Antibody Fv variants against Bacteroidota histone H1

Target, histone H1 from Bacteroidota: MEEKFAQLKSIVTILETDMEKFVHKGNKSAGIRLRKNLQEMRELAADLRKEILATRNNTKMKVKV

Starting Fv, with heavy (HC) and light (LC) chains each numbered sequentially: VH: QVQLVQSGAEVKKPGASVKVSCKASGYLSDIDRIHWVRQAPGQGLEWMGRIWIGAHMTKYAPRLQDRVTMTRDTSTSTVYMELSSLRSEDTAVYYCARLDSDNNLYWGQGTTVTVSS VL: DVVMTQSPLSLPVTLGQPASISCKSSQSLVVEDGDTSLNWFQQRPGQSPRRLIYWVSNRDSGVPDRFSGSGSGTDFTLKISRVEAEDVGVYYCMQSHGRHSTFGQGTRLEIK

Modelled complex:
């Protein structure tokens, strides 16, 4: 869980250079990379959402104690 | 000029592990991915997984995910693929391939791994 | 896993004639933003693989314009307008749609 959250933060940092290139310098290759890497962020975020749900459900099972 | 040089051929016994290296002659950027693809004798290509250099993120083929680990050493521009619990069907040539920031794809020369009792 | 099925598996072609290789996916490769990650690779005898086409129809750097890719959804095609002796080898399609990539089984191209 914490590792995936750190990876999301790391990806945002990695994408700053390509965001600058795309937005301010018109770099088409940066736009292509941004789309690819944002798709991987979507997948990572979805995985983190599943882990949060699984953790919450495990906590509910422990409530019987 | 970007070159990928893989470690030499290996002979292993069933149940052992193998770790193949893939060294880039130039700098590995945070945006780069290294893919691993293997090919058993007389067979087709099998995608094993890939590592995203800067994000420390890996994706593994489901058939291999319990046995494969991909790591990196950015100080030496080297990535590693480790396959554990080797079986005879793991006998193959193992290729690394670098996908760079410009969507260029470069291939290593291949590493033959032979698993025999 | 997405299964990629190529046909034919063996393709003898007369030098200078066209060639066509089919690749079918077990699932649609349509993405919400329209970028279909379907690639074509060539492996010459004794060599590492080489990417020819990415995203269905984009030729890689240094790939001759006699190579073209097309298709959508589940049906994809690689065409060689005029086969040359250097085109001998095995051709693979590969999808990278979901979380994992998968190759087709390969098509061996030979000169008659």
């Amino acid at each position: 869980m914490e590792e995936k959250f750190a990876q999301l933060k790391s990806i945002v940092t990695i994408l700053e250079t390509d965001m600058e290139k795309f937005v301010h310098k018109g770099n088409k290759s940066a736009g292509i990379r941004l789309r690819k890497n944002l798709q991987e962020m979507r997948e990572l975020a979805a995985d983190l959402r599943k882990e949060i749900l699984a953790t919450r459900n495990n906590t509910k099972m422990k409530v019987k104690v | 000029q970007v070159q990928l040089v893989q470690s030499g051929a290996e002979v292993k016994k069933p149940g052992a592990s193998v770790k193949v290296s893939c060294k880039a002659s130039g700098y590995l950027s945070d945006i780069d991915r290294i893919h691993w693809v293997r090919q058993a004798p007389g067979q087709g290509l099998e995608w094993m997984g890939r590592i995203w250099i800067g994000a420390h993120m890996t994706k593994y083929a489901p058939r291999l995910q319990d046995r494969v680990t991909m790591t990196r050493d950015t100080s030496t521009s080297t990535v590693y693929m480790e396959l554990s619990s080797l079986r005879s069907e793991d006998t193959a040539v193992y290729y690394c391939a670098r996908l760079d920031s410009d969507n260029n794809l470069y291939w290593g020369q291949g590493t033959t791994v032979t698993v025999s009792s | 896993d997405v299964v990629m099925t190529q046909s034919p598996l063996s393709l003898p072609v007369t030098l200078g004639q066209p060639a066509s290789i089919s690749c079918k996916s077990s699932q649609s490769l349509v993405v919400e933003d329209g970028d279909t990650s379907l690639n074509w690779f060539q492996q010459r005898p004794g060599q590492s693989p080489r990417r020819l086409i990415y995203w269905v129809s984009n030729r890689d750097s240094g790939v001759p314009d006699r190579f073209s890719g097309s298709g959508s959804g589940t049906d994809f095609t690689l065409k060689i307008s005029r086969v040359e002796a250097e085109d001998v080898g095995v051709y693979y399609c590969m999808q990278s749609h979901g979380r994992h990539s998968t190759f087709g089984q390969g098509t061996r191209l030979e000169i008659k």

All structures and effects on binding were computed rather than measured.

1. L to V at HC position 99 was combined with D to Y at LC position 33. HC L99 had no persistent contact with the target, whereas LC D33 lay against target R35 in a salt bridge. Scoring the pair suggested essentially unchanged binding, and the starting Fv remained the incumbent. The valine was also uninvolved, and the tyrosine only grazed target R35 and R42, so the bridge appeared dispensable in this background.

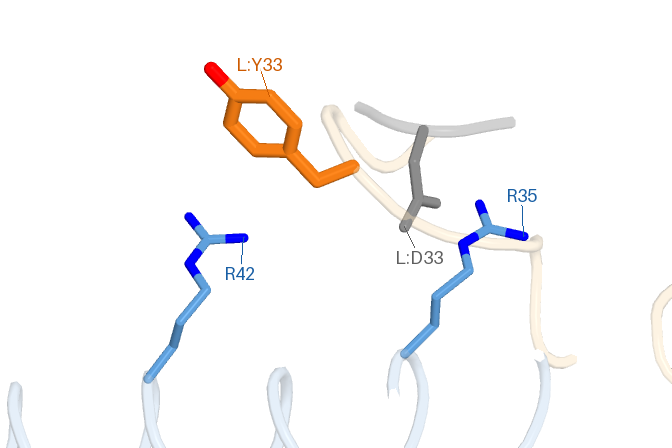
D to Y at LC position 33 beside target R35 and R42, with the old side chain gray, the new one orange and target residues blue. These views use one predicted model apiece and draw its polar contacts as dashes; the discussion ignores those that don't recur across predictions.

2. L to V at HC position 99, where the leucine had no regular target partner, was tried alone. Predicted binding was flat, and the swap was dropped. The valine merely brushed target K36, and HC R33 came near that like-charged lysine. Neither aliphatic side chain seemed to contribute much.

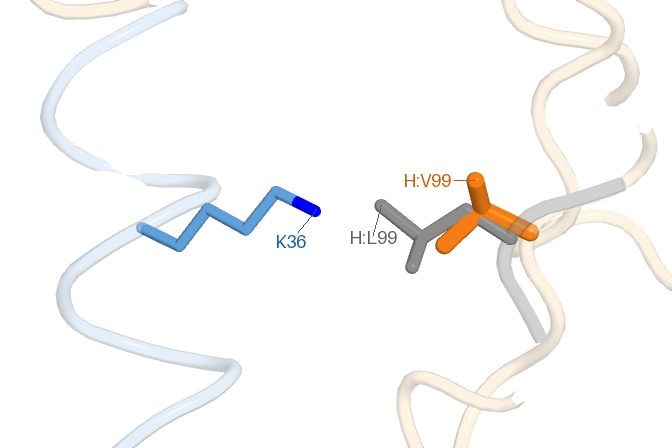
L to V at HC position 99, with target K36.

3. D to W at LC position 33 replaced the aspartate paired with target R35. Carrying it, the Fv formed a modelled interaction that roughly matched that of the incumbent, which was retained. The tryptophan rested against target R42, perhaps offsetting the lost bridge.

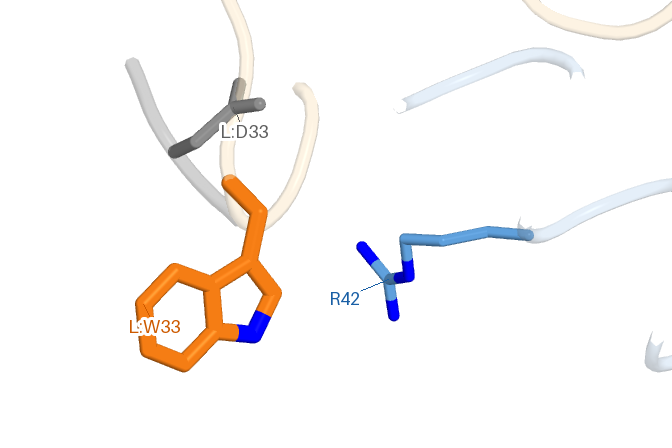
D to W at LC position 33 near target R42, with the old binder laid onto the new pose.

4. S to G at HC position 101 accompanied V to D at LC position 31. The serine had a backbone hydrogen bond to target R33, and the valine had no lasting contact. Introducing both greatly raised predicted affinity, and this design became the incumbent. The glycine only skimmed target R33, but LC D31 formed a salt bridge with target K36, as did LC D33 and D35. An acidic cluster around that lysine was the likely reason, although neither swap was tested alone.

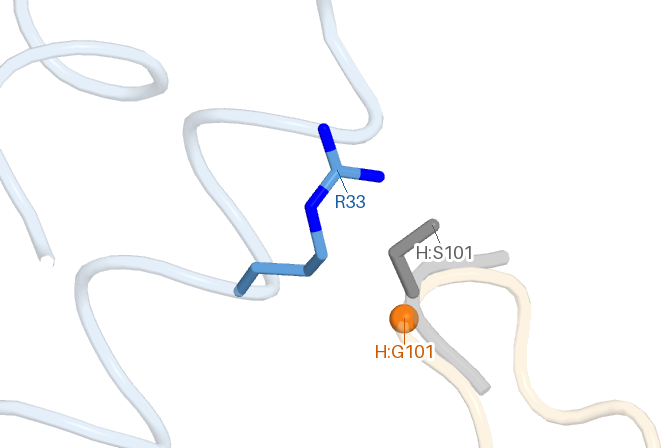
S to G at HC position 101, with target R33.

5. G to Y at HC position 101 put a large ring where glycine had hardly reached target R33. Computed binding was about level with the incumbent, which stayed. The tyrosine hydrogen-bonded to target D18, K21 and R33 and leaned on D18 and R33. However, HC D102 lost its salt bridge to target R33, possibly cancelling the benefit.

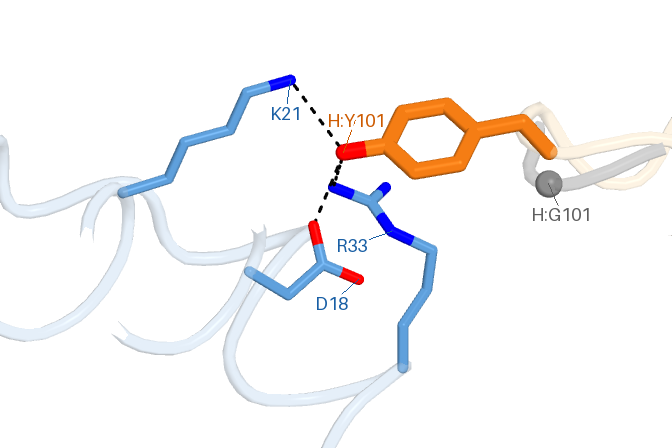
G to Y at HC position 101, with target D18, K21 and R33.

6. R to L at LC position 99 replaced an arginine that lay along target E43 and formed a salt bridge with D47. The predicted verdict was a severely impaired binder, and the swap was discarded. Leucine preserved the contact with target E43 but not the bridge, suggesting that nonpolar packing could not replace positive charge on this acidic patch.

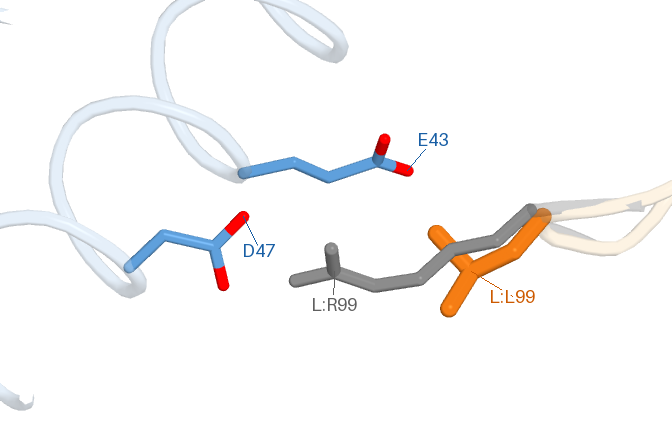
R to L at LC position 99, with target E43 and D47.

7. R to N at HC position 50 was paired with E to W at LC position 32. The old residues formed salt bridges with target E40 and R42, respectively. The calculation suggested far poorer binding, and neither swap was kept. The asparagine had no consistent target partner, while the tryptophan lay against target Q39 and R42. LC D33 left target K36, and both it and LC D35 gained polar contacts with target R35. Lost charge pairing probably explained the drop, but the two swaps' shares could not be separated.

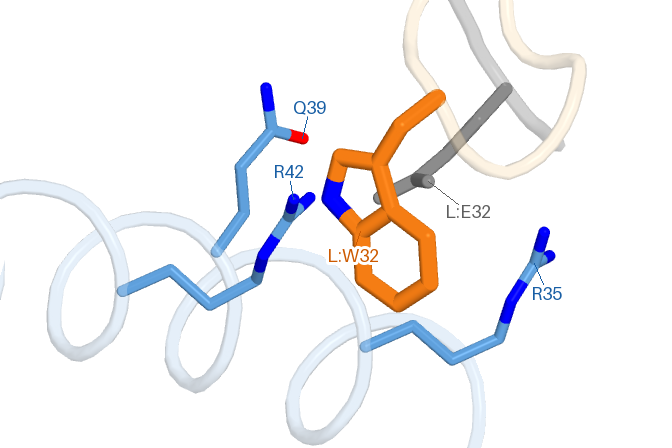
E to W at LC position 32, with target R35, Q39 and R42.

8. I to T at HC position 31 changed a residue in glancing contact with target I14, L15 and N37. The prediction was flat, leaving the incumbent in place. The threonine just reached target I14, against which HC W52 now also settled. One marginal contact had apparently replaced another.

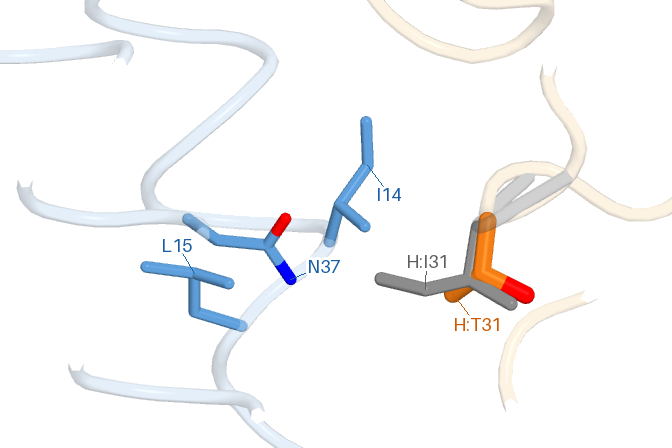
I to T at HC position 31, with target I14, L15 and N37.

9. M to L at HC position 57 altered a side chain resting on target E40 and L44. With leucine, the modelled interaction was stronger than the incumbent's, and the swap was carried forward. Only the contact with target L44 remained, so added contacts did not explain the gain. The less flexible leucine may have been easier to order against that hydrophobic residue.

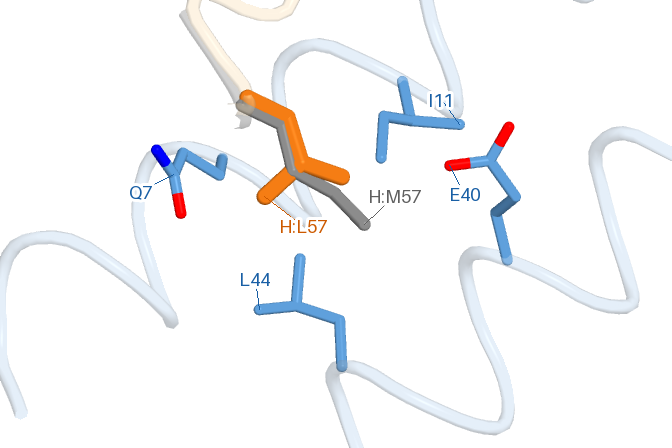
M to L at HC position 57, with target Q7, I11, E40 and L44.

10. I to Q at HC position 31 was combined with G to Y at HC position 101. The isoleucine had grazed target I14, L15 and N37, and the glycine target R33. Introducing the pair raised predicted affinity, giving a new incumbent. The glutamine packed against target I14, and the tyrosine again hydrogen-bonded to target D18, K21 and R33. Because tyrosine alone had been neutral in design 5, the gain may have depended on the glutamine, the combination or the HC L57 background.

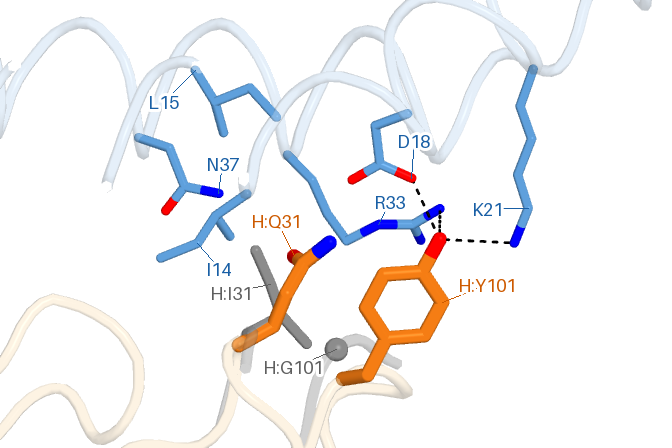
I to Q at HC position 31 and G to Y at HC position 101, with target I14, L15, D18, K21, R33 and N37.

11. W to R at HC position 52 replaced a ring that covered target I11, I14, N37 and E40. Computed binding was sharply down against the incumbent, which was kept. The arginine still met target I11, hydrogen-bonded to N37 and formed a salt bridge with E40, which HC L57 and K59 also pressed against. These additions apparently could not replace a broad aromatic face spanning both target isoleucines.

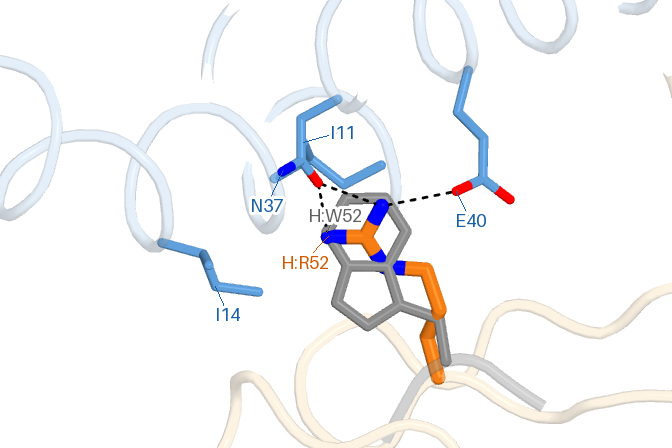
W to R at HC position 52, with target I11, I14, N37 and E40.

12. G to D at HC position 54 accompanied R to Q at LC position 99. The glycine had a backbone hydrogen bond to target S10, while the arginine bridged to target D47 and bonded to the backbone of E43. The design was predicted to be an impaired binder and was set aside. The aspartate only brushed target S10 and I14, and the glutamine kept just the packing against target E43, although HC Q31 gained a hydrogen bond to target D18. The lost bridge echoed design 6, but either swap could have contributed.

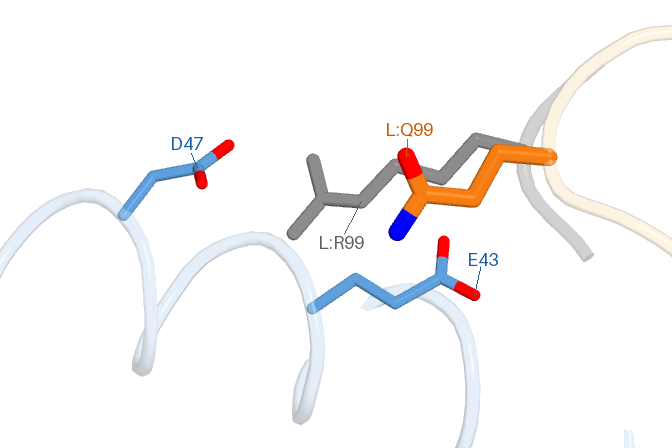
R to Q at LC position 99, with target E43 and D47.

13. G to S at HC position 54 was paired with Y to G at HC position 101. The old glycine bonded to target S10, and the tyrosine to target D18, K21 and R33. Scoring suggested poorer binding, so the incumbent stood. The serine had only light contact with target S10 and I14, and the new glycine with target R33. HC D102 regained its bridge to target R33, but LC D31, D35 and W55 lost their contacts with target K36. Both the direct and the distant losses plausibly mattered, with neither swap isolated.

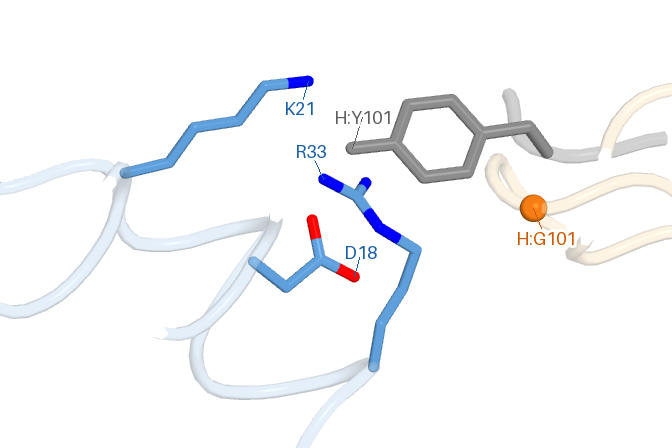
Y to G at HC position 101, with target D18, K21 and R33.

14. A to S at HC position 55 was combined with D to Q at LC position 33. The alanine sat against target I11, and the aspartate bridged to target R35. These swaps lowered predicted affinity and were dropped. Both new residues touched the same partners, and HC Q31 gained a hydrogen bond to the backbone of target I14, but the salt bridge disappeared. Since designs 1 and 3 had tolerated that loss, a hydroxyl beside nonpolar target I11 was a plausible, though unproven, cause.

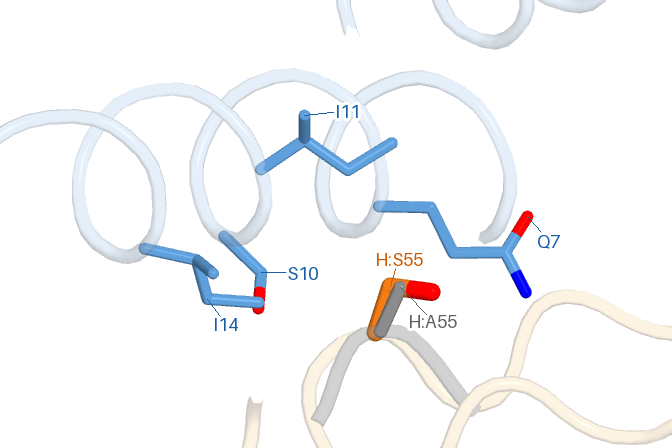
A to S at HC position 55, with target Q7, S10, I11 and I14.

15. D to N at HC position 30 neutralized a residue lying against target I14. The modelled interaction approximately matched that of the incumbent, which was retained. Asparagine made the same contact, suggesting that charge mattered little there.

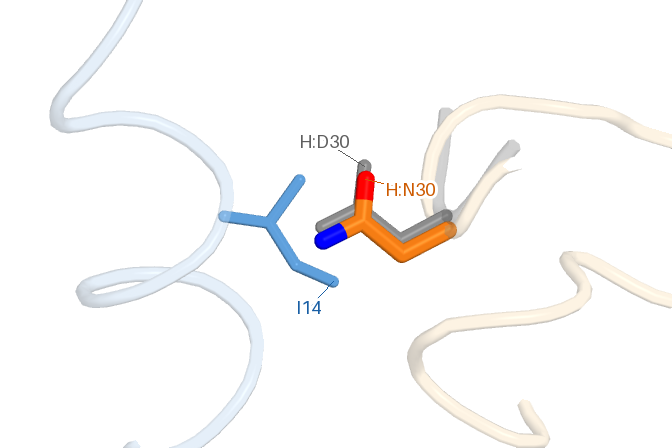
D to N at HC position 30, with target I14.

The best overall was design 10: VH: QVQLVQSGAEVKKPGASVKVSCKASGYLSDQDRIHWVRQAPGQGLEWMGRIWIGAHLTKYAPRLQDRVTMTRDTSTSTVYMELSSLRSEDTAVYYCARLDYDNNLYWGQGTTVTVSS VL: DVVMTQSPLSLPVTLGQPASISCKSSQSLVDEDGDTSLNWFQQRPGQSPRRLIYWVSNRDSGVPDRFSGSGSGTDFTLKISRVEAEDVGVYYCMQSHGRHSTFGQGTRLEIK

It differed from the start by I to Q at HC position 31, M to L at HC position 57, S to Y at HC position 101 and V to D at LC position 31. Its predicted binding was far better, and its interface with the target helices was modelled with confidence.

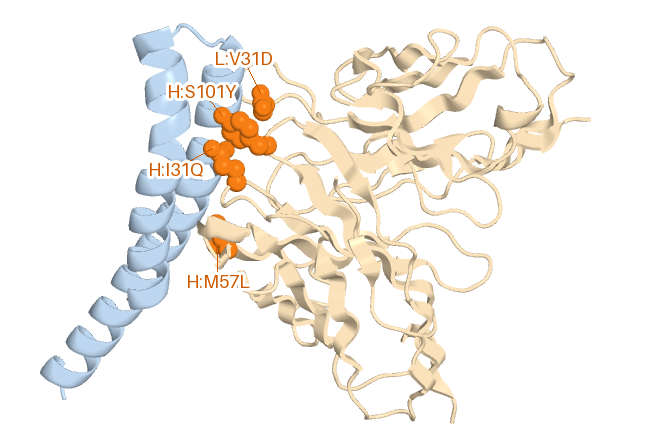
The final complex, with the target pale blue, the binder pale orange and side chains that differ from the start as orange spheres.

Overall, the predictions favored a nonpolar core flanked by complementary charges. The core comprised aromatic HC W52 over target I11 and I14, small HC A55 against I11, and HC L57 against L44. Acidic LC residues 31, 32, 33 and 35 faced target R35, K36 and R42, with position 33 tolerating aromatic replacements in the starting background. Basic HC R33, R50 and K59 met target E40, and LC R99 paired with target D47. HC Q31 and Y101 were favored together, and glycine at HC position 54 preserved a backbone bond to target S10. The predictions argued most clearly against replacing the ring at HC position 52 with arginine or removing the charge at LC position 99. On the weaker evidence of paired swaps, they also disfavored neutralizing HC R50 and LC E32, adding a side chain at HC position 54, or making HC position 55 polar.